# Redesigning a minibinder for WhiA

The target is probable cell division protein WhiA from Synergistota, or possibly one domain of it: MEHLSYKIWDEWTAFPIIPPVEDEIAGILDGSNCRKTGSEYEFTSGRIFALRRLLKLWADSEYQNIETIRIIYGEQQKSRLRFSLNVELAEKIFGRISISSRKKRNWNWVRGMWGSCGALYVPKTGYHLVLRPPVRNGSAERLQSILKSADFSVGIRKKSQMRELMLRDQQQIVTFLSRMGFVKTVLALEETAIYRSMRSRANKLVNCDSANINKTLEAAERQMKLIREMEEAGILEELPDELRELVFARKKNPSISLKELGQNLPRPISKSTVEYRWRKCENILHKLLKGDGAHVFGKGRR

The starting binder has 67 residues: DDPEIVLDPFKETIEEIVKQILKFLRENIGPRGATPEEIAEDTFRIASMIYDEEEDIKEIRRVIEEN

Here is the predicted structure of the unmutated complex.
């Protein structure tokens, strides 16, 4: 849950720079809070990763030859950096999406808006994707127009000082992230959806033994997560034969009980032995993640 | 007074940026009892808000150690 939220920000920050970079810059600034101070706009970012991305894009932009971004630090705002742009350049950038409206679906601009004002929430029963742009310049309405033209069902919730666009439908969230190019985040959400679908199907099959079904689901979810982690670490083929057999049996039968899982092995084992073997898998992964991989693979508990 | 520093990562090198941050902190929090270690830690924190590449981080650490 928490690591998925951090994965999307890592992926956004590292996303390839795709021309025109000025569209993404416009999105970042349109999604950022700012105020006009004399001849400058000052922007405050609570998202350091957004500032870092902005600096990279600026270096590749036409704007670098006109003005540089100046960063302002003061002791009273220790957790926040401010940056400033000349009013004339900032207002040119604010107007860019309206002028470049020949691109009805400007995904560079949407990606910029995501970085500055987007959030993904992944509670246990659903997903919420929100974008909270400032009221300034009709940015929320333009974002809604772009999303509606791409067949997203999105409205604007208006509170006294904020705008909010929300997607709750899992497929639309996956489509949105795919359009922005967040392949790693999409794959992680699809895996979560598979496990939630297994829980839903098991609940439909419950007759009068729902407590045992819920326990079976919780074990299966934990074990499938462990299998994914071992796959990402590249160790499935190197597990001792008894552990590898258990892993493949669970993958083949993702929703059966631990007792049934043990009975489906080439040499049947008890529920308690199944539980012990899953614990051994966890210990092997734990040792590998601490950098003790040679000990884990070179010892005789295979 | 609320003193501020203005940094320009497009016109100044990492070394120049780090030296300006060090000077700013020494002048503004050193007299309030900040230790050299605390000033070094805050300098690193502020500079790493701007720069996140591995090579840049190494340069920030080098400049702090040499100054």
């Amino acid at each position: 849950m928490e690591h998925l939220s951090y994965k999307i920000w890592d992926e956004w920050t590292a996303f390839p720079i795709i021309p025109p970079v000025e569209d993404e810059i416009a999105g970042i600034l349109d999604g950022s809070n700012c105020r006009k101070t004399g001849s400058e706009y000052e922007f405050t970012s609570g998202r350091i990763f957004a500032l870092r991305r902005l600096l990279k894009l600026w270096a590749d932009s036409e704007y670098q030859n006109i003005e540089t971004i100046r960063i302002i630090y003061g002791e009273q705002q220790k957790s926040r950096l401010r940056f400033s742009l000349n009013v004339e350049l900032a207002e040119k950038i604010f107007g860019r999406i309206s002028i470049s409206s020949r691109k009805k679906r400007n995904w560079n601009w949407v990606r910029g808006m995501w970085g500055s004002c987007g959030a993904l929430y992944v509670p246990k029963t659903g997903y919420h994707l929100v974008l909270r742009p400032p009221v300034r310049n009709g940015s929320a309405e333009r974002l809604q127009s772009i999303l509606k033209s791409a067949d997203f069902s999105v409205g604007i919730r208006k509170k006294s000082q904020m705008r909010e666009l929300m997607l709750r439908d899992q497929q639309q969230i996956v489509t949105f992230l795919s359009r922005m190019g967040f392949v790693k985040t999409v794959l992680a959400l699809e895996e979560t959806a598979i496990y939630r679908s297994m829980r839903s199907r098991a609940n439909k099959l419950v007759n009068c033994d729902s407590a045992n079904i819920n326990k079976t689901l919780e074990a299966a979810e934990r074990q499938m997560k462990l299998i994914r982690e071992m796959e990402e670490a590249g160790i499935l083929e190197e597990l001792p034969d008894e552990l590898r057999e258990l892993v493949f049996a669970r993958k083949k039968n993702p929703s059966i009980s631990l007792k049934e899982l043990g009975q489906n092995l080439p040499r049947p084992i008890s529920k308690s032995t199944v539980e012990y073997r899953w614990r051994k898998c966890e210990n092997i992964l734990h040792k590998l993640l601490k950098g003790d991989g040679a000990h884990v693979f070179g010892k005789g508990r295979r | 007074d609320d003193p501020e520093i203005v940094l320009d990562p497009f016109k100044e090198t990492i070394e120049e940026i780090v030296k300006q941050i060090l000077k700013f902190l020494r002048e503004n929090i050193g007299p309030r009892g900040a230790t050299p270690e605390e000033i070094a830690e805050d300098t690193f924190r502020i500079a790493s808000m701007i720069y996140d590449e591995e090579e840049d981080i190494k340069e920030i650490r080098r400049v702090i150690e040499e100054n």

The site comprises a target helix bearing I48, R52, L55, K56 and W58, a strand from R70 to G74, and nearby loops. The binder pairs its own strand with the target's and sets its second helix alongside. Every structure and binding change here is computed by a model that assesses predicted interfaces; none is measured.

Each mutant is built on the current lead, initially the starting binder, and compared with it. Changes always name binder residues.

## K11L and L25Y

What happens with leucine in the loop after the strand and tyrosine in the first helix?

Result: The pair is predicted to weaken binding greatly. K11 rests against target T68, while L25 only grazes target E75. The mutant has no reliable placement, so lost charge and added bulk both remain suspects.

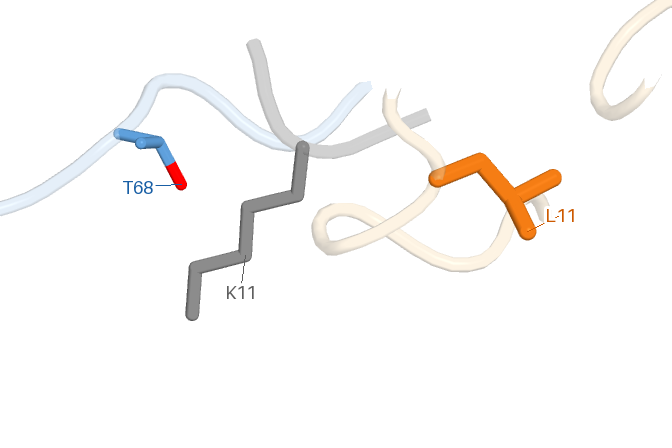
K11L near target T68, overlaid on the lead's pose, with the old side chain gray, the new orange and target residues blue. Dashes in these pictures mark polar contacts in a single prediction; the text follows the consensus of the predictions, so the two can differ.

## E4A and I5V

How does the binder fare with two shorter strand side chains?

Result: Predicted binding weakens sharply, with no dependable pose. Alanine cannot keep E4's salt bridge to target R82, a plausible cost. I5 pairs with target Y73 through its backbone, which valine could in principle preserve.

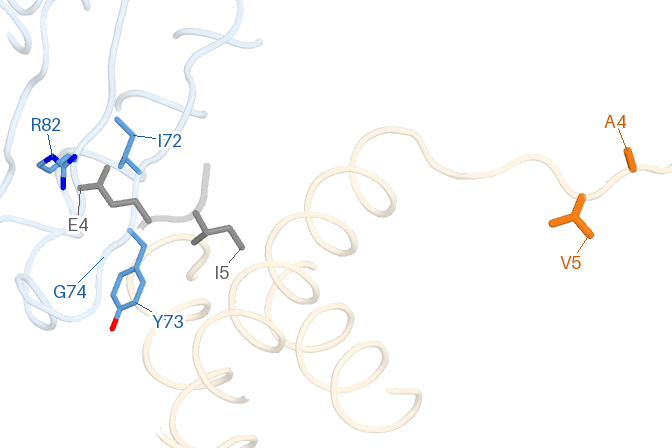
E4A and I5V overlaid near target I72, Y73 and R82.

## D2R, D8S and E53I

What follows from replacing three acidic loop residues?

Result: Binding is predicted to weaken severely. In the lead, D2 and D8 hydrogen-bond to target Q76 and T68, and E53 forms a salt bridge with target K56. Disturbing all three may explain why the model cannot settle on a complex.

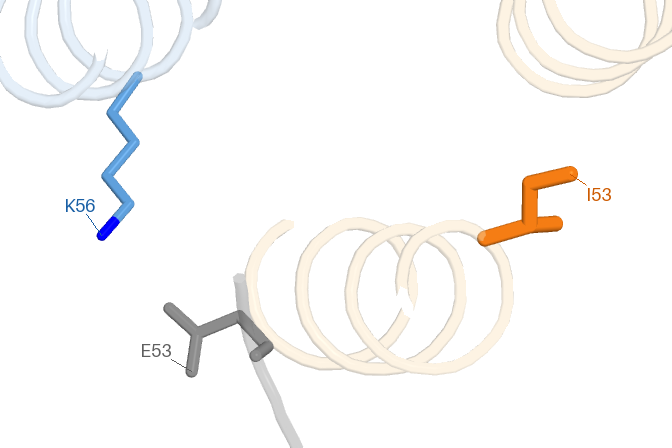
E53I overlaid near target K56.

## I5V, D8A and D52G

What does trimming the strand and two loops do?

Result: This mutant is predicted to weaken binding greatly and docks uncertainly. Alanine cannot make D8's side-chain hydrogen bond, and glycine gives up D52's packing on target R52 and salt bridge to target K56. I5V's share is unknown.

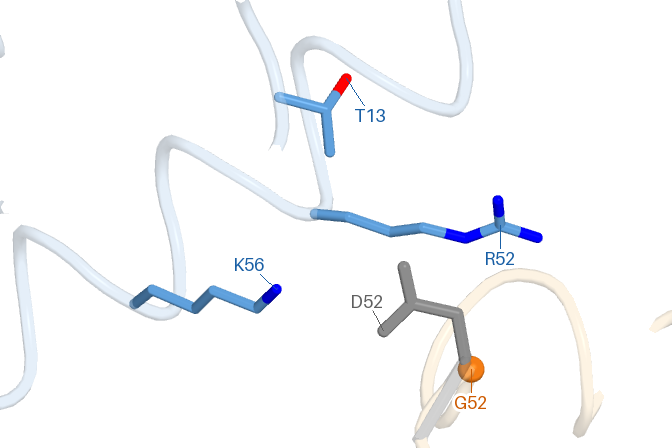
D52G overlaid near target R52 and K56.

## F10L and E55D

What about leucine for a loop phenylalanine, with a shorter acid in the third helix?

Result: Together they are predicted to strengthen binding, and both enter the current lead. F10 lies against target L55, W58, A59, T68 and I69; leucine keeps L55, W58 and I69. Binder position 55 makes no lasting contact either way.

Elsewhere, binder R45 and M49 engage target Y73, binder I50 leaves target I71, and binder D52 switches its salt bridge from target K56 to R52. The smaller hydrophobe may let the binder settle differently, though neither change is tested alone.

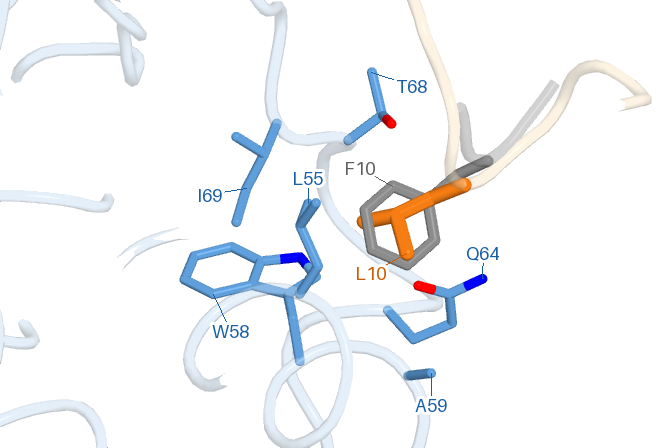
F10L beside target L55, W58 and I69.

## L7M, K11E and R45L

How do a strand methionine, a loop charge reversal and a second-helix leucine combine?

Result: The model predicts much weaker binding and offers no trustworthy pose. Leucine cannot reproduce R45's hydrogen bonds to target Y73 and the K78 backbone. L7's pairing with target I71 and K11's contact with target T68 may also suffer.

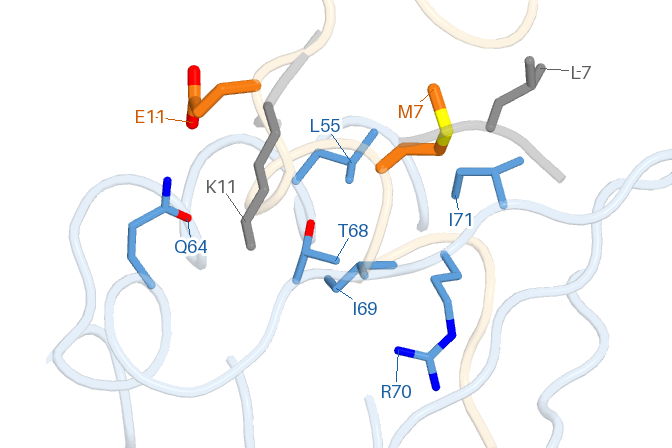
L7M and K11E overlaid near target T68 and I71.

## D8N and V63T

What if a loop acid becomes an amide and a third-helix valine becomes threonine?

Result: Predicted binding is essentially unchanged, so the lead stays. D8 hydrogen-bonds to target T68, whereas asparagine only brushes T68, I69 and R70. Binder L10 trades target I69 for Q64, and position 63 lies outside the interface.

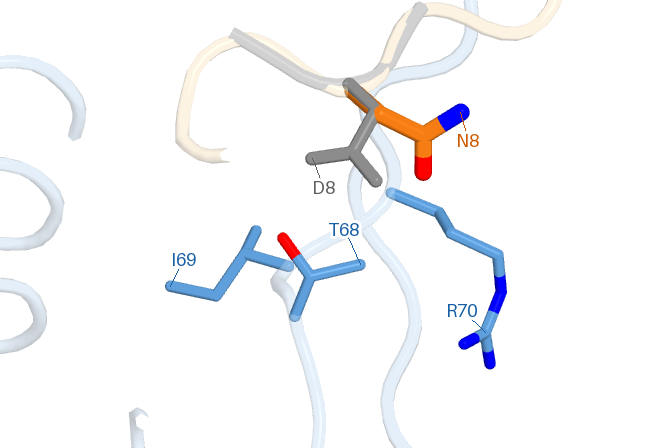
D8N beside target T68, I69 and R70.

## D8N and T43S

And the same amide with serine in the second helix?

Result: This pair is predicted to leave binding about level, and is not kept. N8 again skims the target, binder L10 reaches target Q64, and position 43 has no stable contact. D8's charge and hydrogen bond appear dispensable when a similarly shaped side chain replaces it.

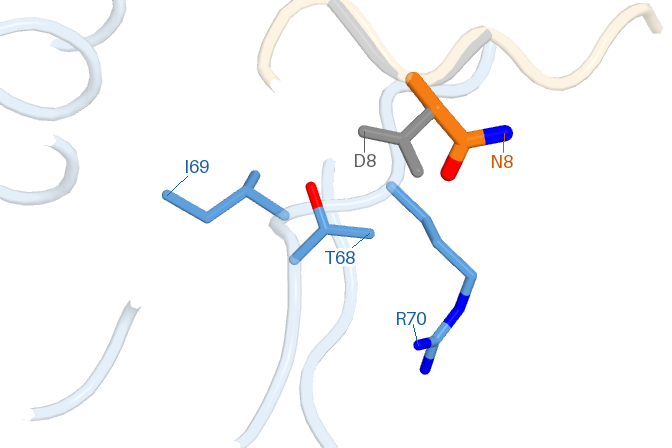
D8N with target T68, I69 and R70.

## E4P, L10V and L25A

What comes of a strand proline and smaller residues at 10 and 25?

Result: Binding is predicted to weaken drastically, leaving the pose unresolved. Proline removes E4's salt bridge to target R82 and may distort the strand. Valine may fall short of target L55 and W58, while L25A could loosen the binder's own packing.

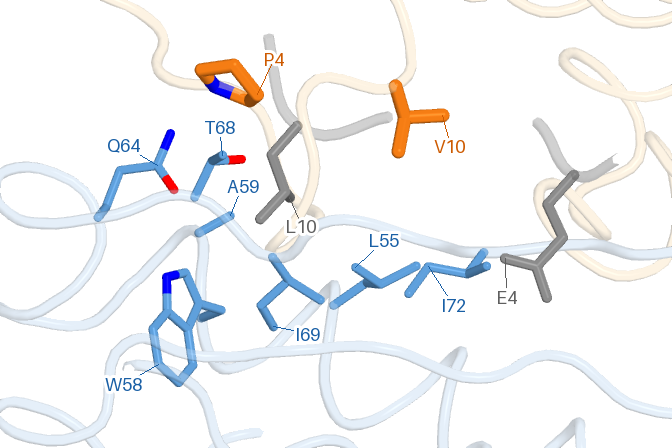
L10V and E4P overlaid near target L55, W58 and I72.

## P3Y and M49W

How are aromatic rings received near the N-terminus and in the second helix?

Result: They are predicted to weaken binding greatly. P3 has only glancing contact with target G74 and E75, but M49 nestles among target I48, Y73 and L81. Rigid tryptophan may crowd that space, though the doubtful pose cannot confirm it.

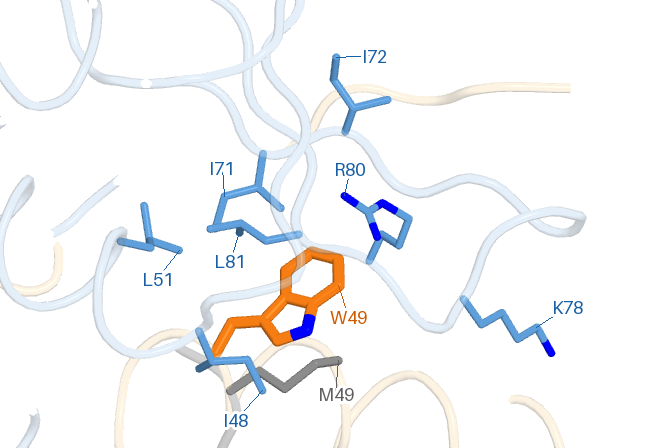
M49W near target I48, I71 and L81.

## L10E and M49I

What if position 10 turns acidic and position 49 branches?

Result: A steep weakening is predicted, without a credible complex. Glutamate would bring charge to the hydrophobic patch at target L55 and W58. Isoleucine stays nonpolar but lacks methionine's flexible reach.

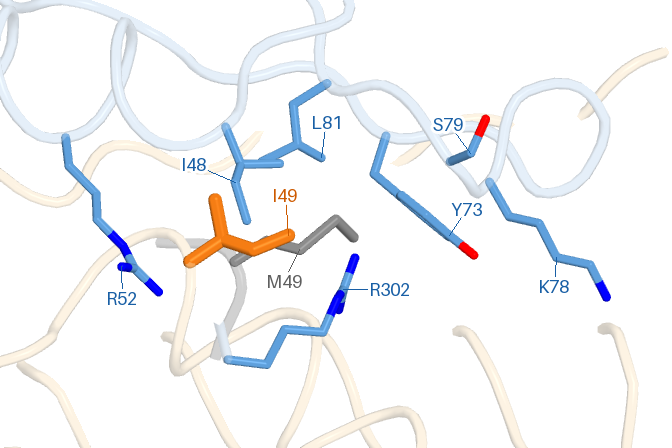
M49I near target I48, Y73 and L81.

## L7E, P9I and R45Y

What about a strand glutamate, a loop isoleucine and a second-helix tyrosine?

Result: These are predicted to weaken binding heavily, and placement is uncertain. L7E puts charge where the binder pairs with target I71. P9I removes a rigid ring seated on target L55 and I71, and tyrosine probably cannot match R45's hydrogen bonds.

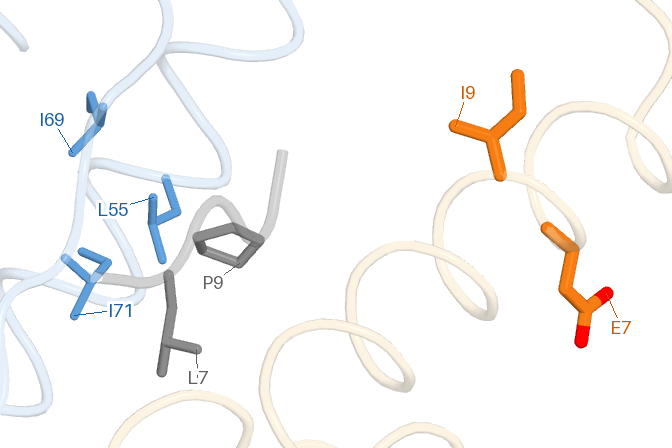
P9I and L7E overlaid near target L55, I69 and I71.

## V6D and D8A

What happens when aspartate appears at 6 and disappears from 8?

Result: Predicted binding weakens greatly, with no convincing pose. V6 leans on target R70. Aspartate might attract that arginine, but it suits strands poorly, and alanine at 8 offers target T68 no polar group.

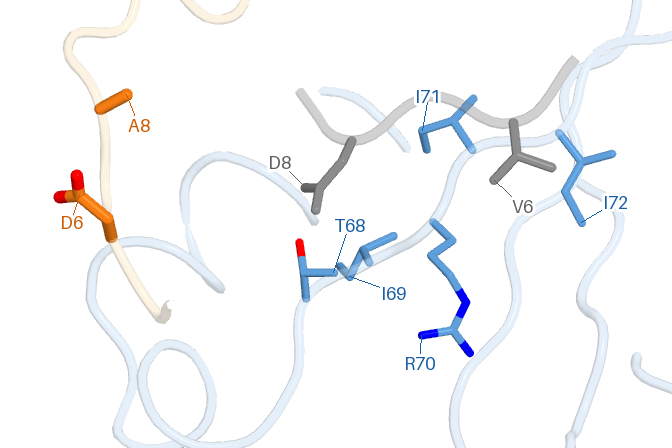
V6D and D8A overlaid near target T68 and R70.

## P3S, E4L and D8E

How do serine, leucine and a longer acid behave around the strand?

Result: The trio is predicted to weaken binding sharply and cannot be placed reliably. Leucine could keep E4's packing on target I72, but not its salt bridge to R82. Serine loosens the backbone, and glutamate may overshoot target T68.

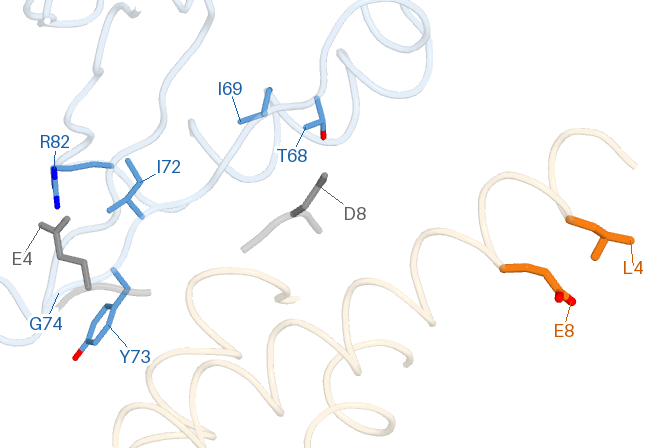
E4L and D8E overlaid near target T68, I72 and R82.

## I5V and M49R

What of a smaller strand residue with arginine in the second helix?

Result: Binding is predicted to weaken substantially, and the pose is unclear. Valine may reduce I5's packing on target Y73. Arginine would put charge in M49's largely nonpolar niche, near the positive target R52 and K78.

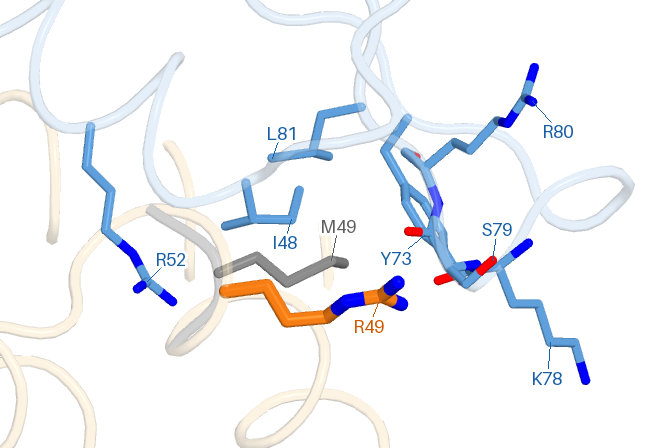
M49R overlaid near target I48, R52, K78 and L81.

## D8N, K19E and I29R

What happens when the loop amide accompanies two charge changes in the first helix?

Result: The combination is predicted to strengthen binding, and all three are kept. I29 simply rests on target E75; arginine forms a salt bridge with it and hydrogen-bonds to target Y73, despite the like charge of target K78 nearby. N8 touches target T68 without D8's hydrogen bond, and position 19 stays off the interface.

Binder F24 gains target E75, while binder R45 loses its bond to target Y73 and binder L10 leaves target I69. Since the earlier D8N mutants are neutral, I29R is the likeliest contributor, but it is not isolated.

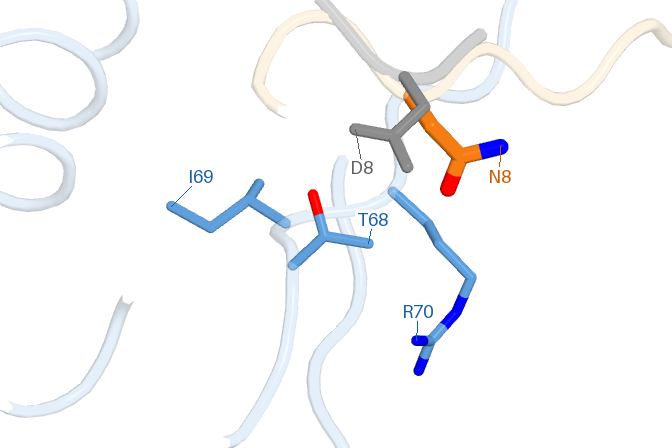
D8N next to target T68, I69 and R70.

## The final design

The best design carries D8N, F10L, K19E, I29R and E55D: DDPEIVLNPLKETIEEIVEQILKFLRENRGPRGATPEEIAEDTFRIASMIYDEEDDIKEIRRVIEEN

Its interface is confidently modelled, and it is predicted to bind far more strongly than the starting binder.

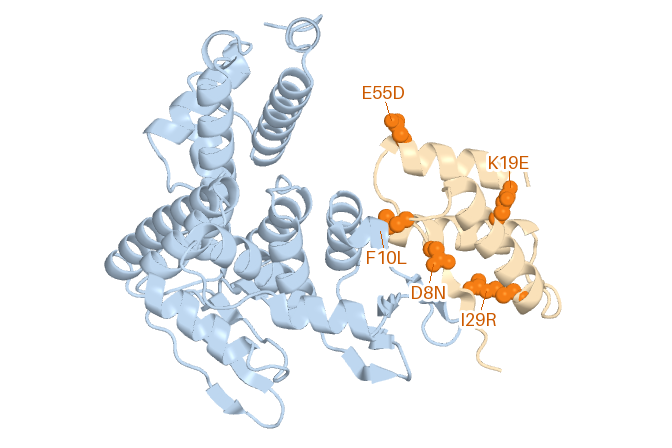
The whole complex, target pale blue and binder pale orange, with changed side chains as orange spheres.

## What the target wants

The predictions favor backbone pairing of binder I5 and L7 with target Y73 and I71, surrounded by fitted hydrophobes: P9 and L10 on target L55, F24 and I46 on target Y73, and flexible M49 against target I48 and L81. They favor acids at binder 4 and 52, facing target R82 and R52, and arginines at 29 and 45, reaching target E75 and the K78 backbone. Binder position 8 accepts aspartate or asparagine.

They argue against disrupting the strand, removing those charged partners, charging binder positions 10 or 49, or reshaping M49. Because every mutant combines changes, these single-position preferences remain inferences.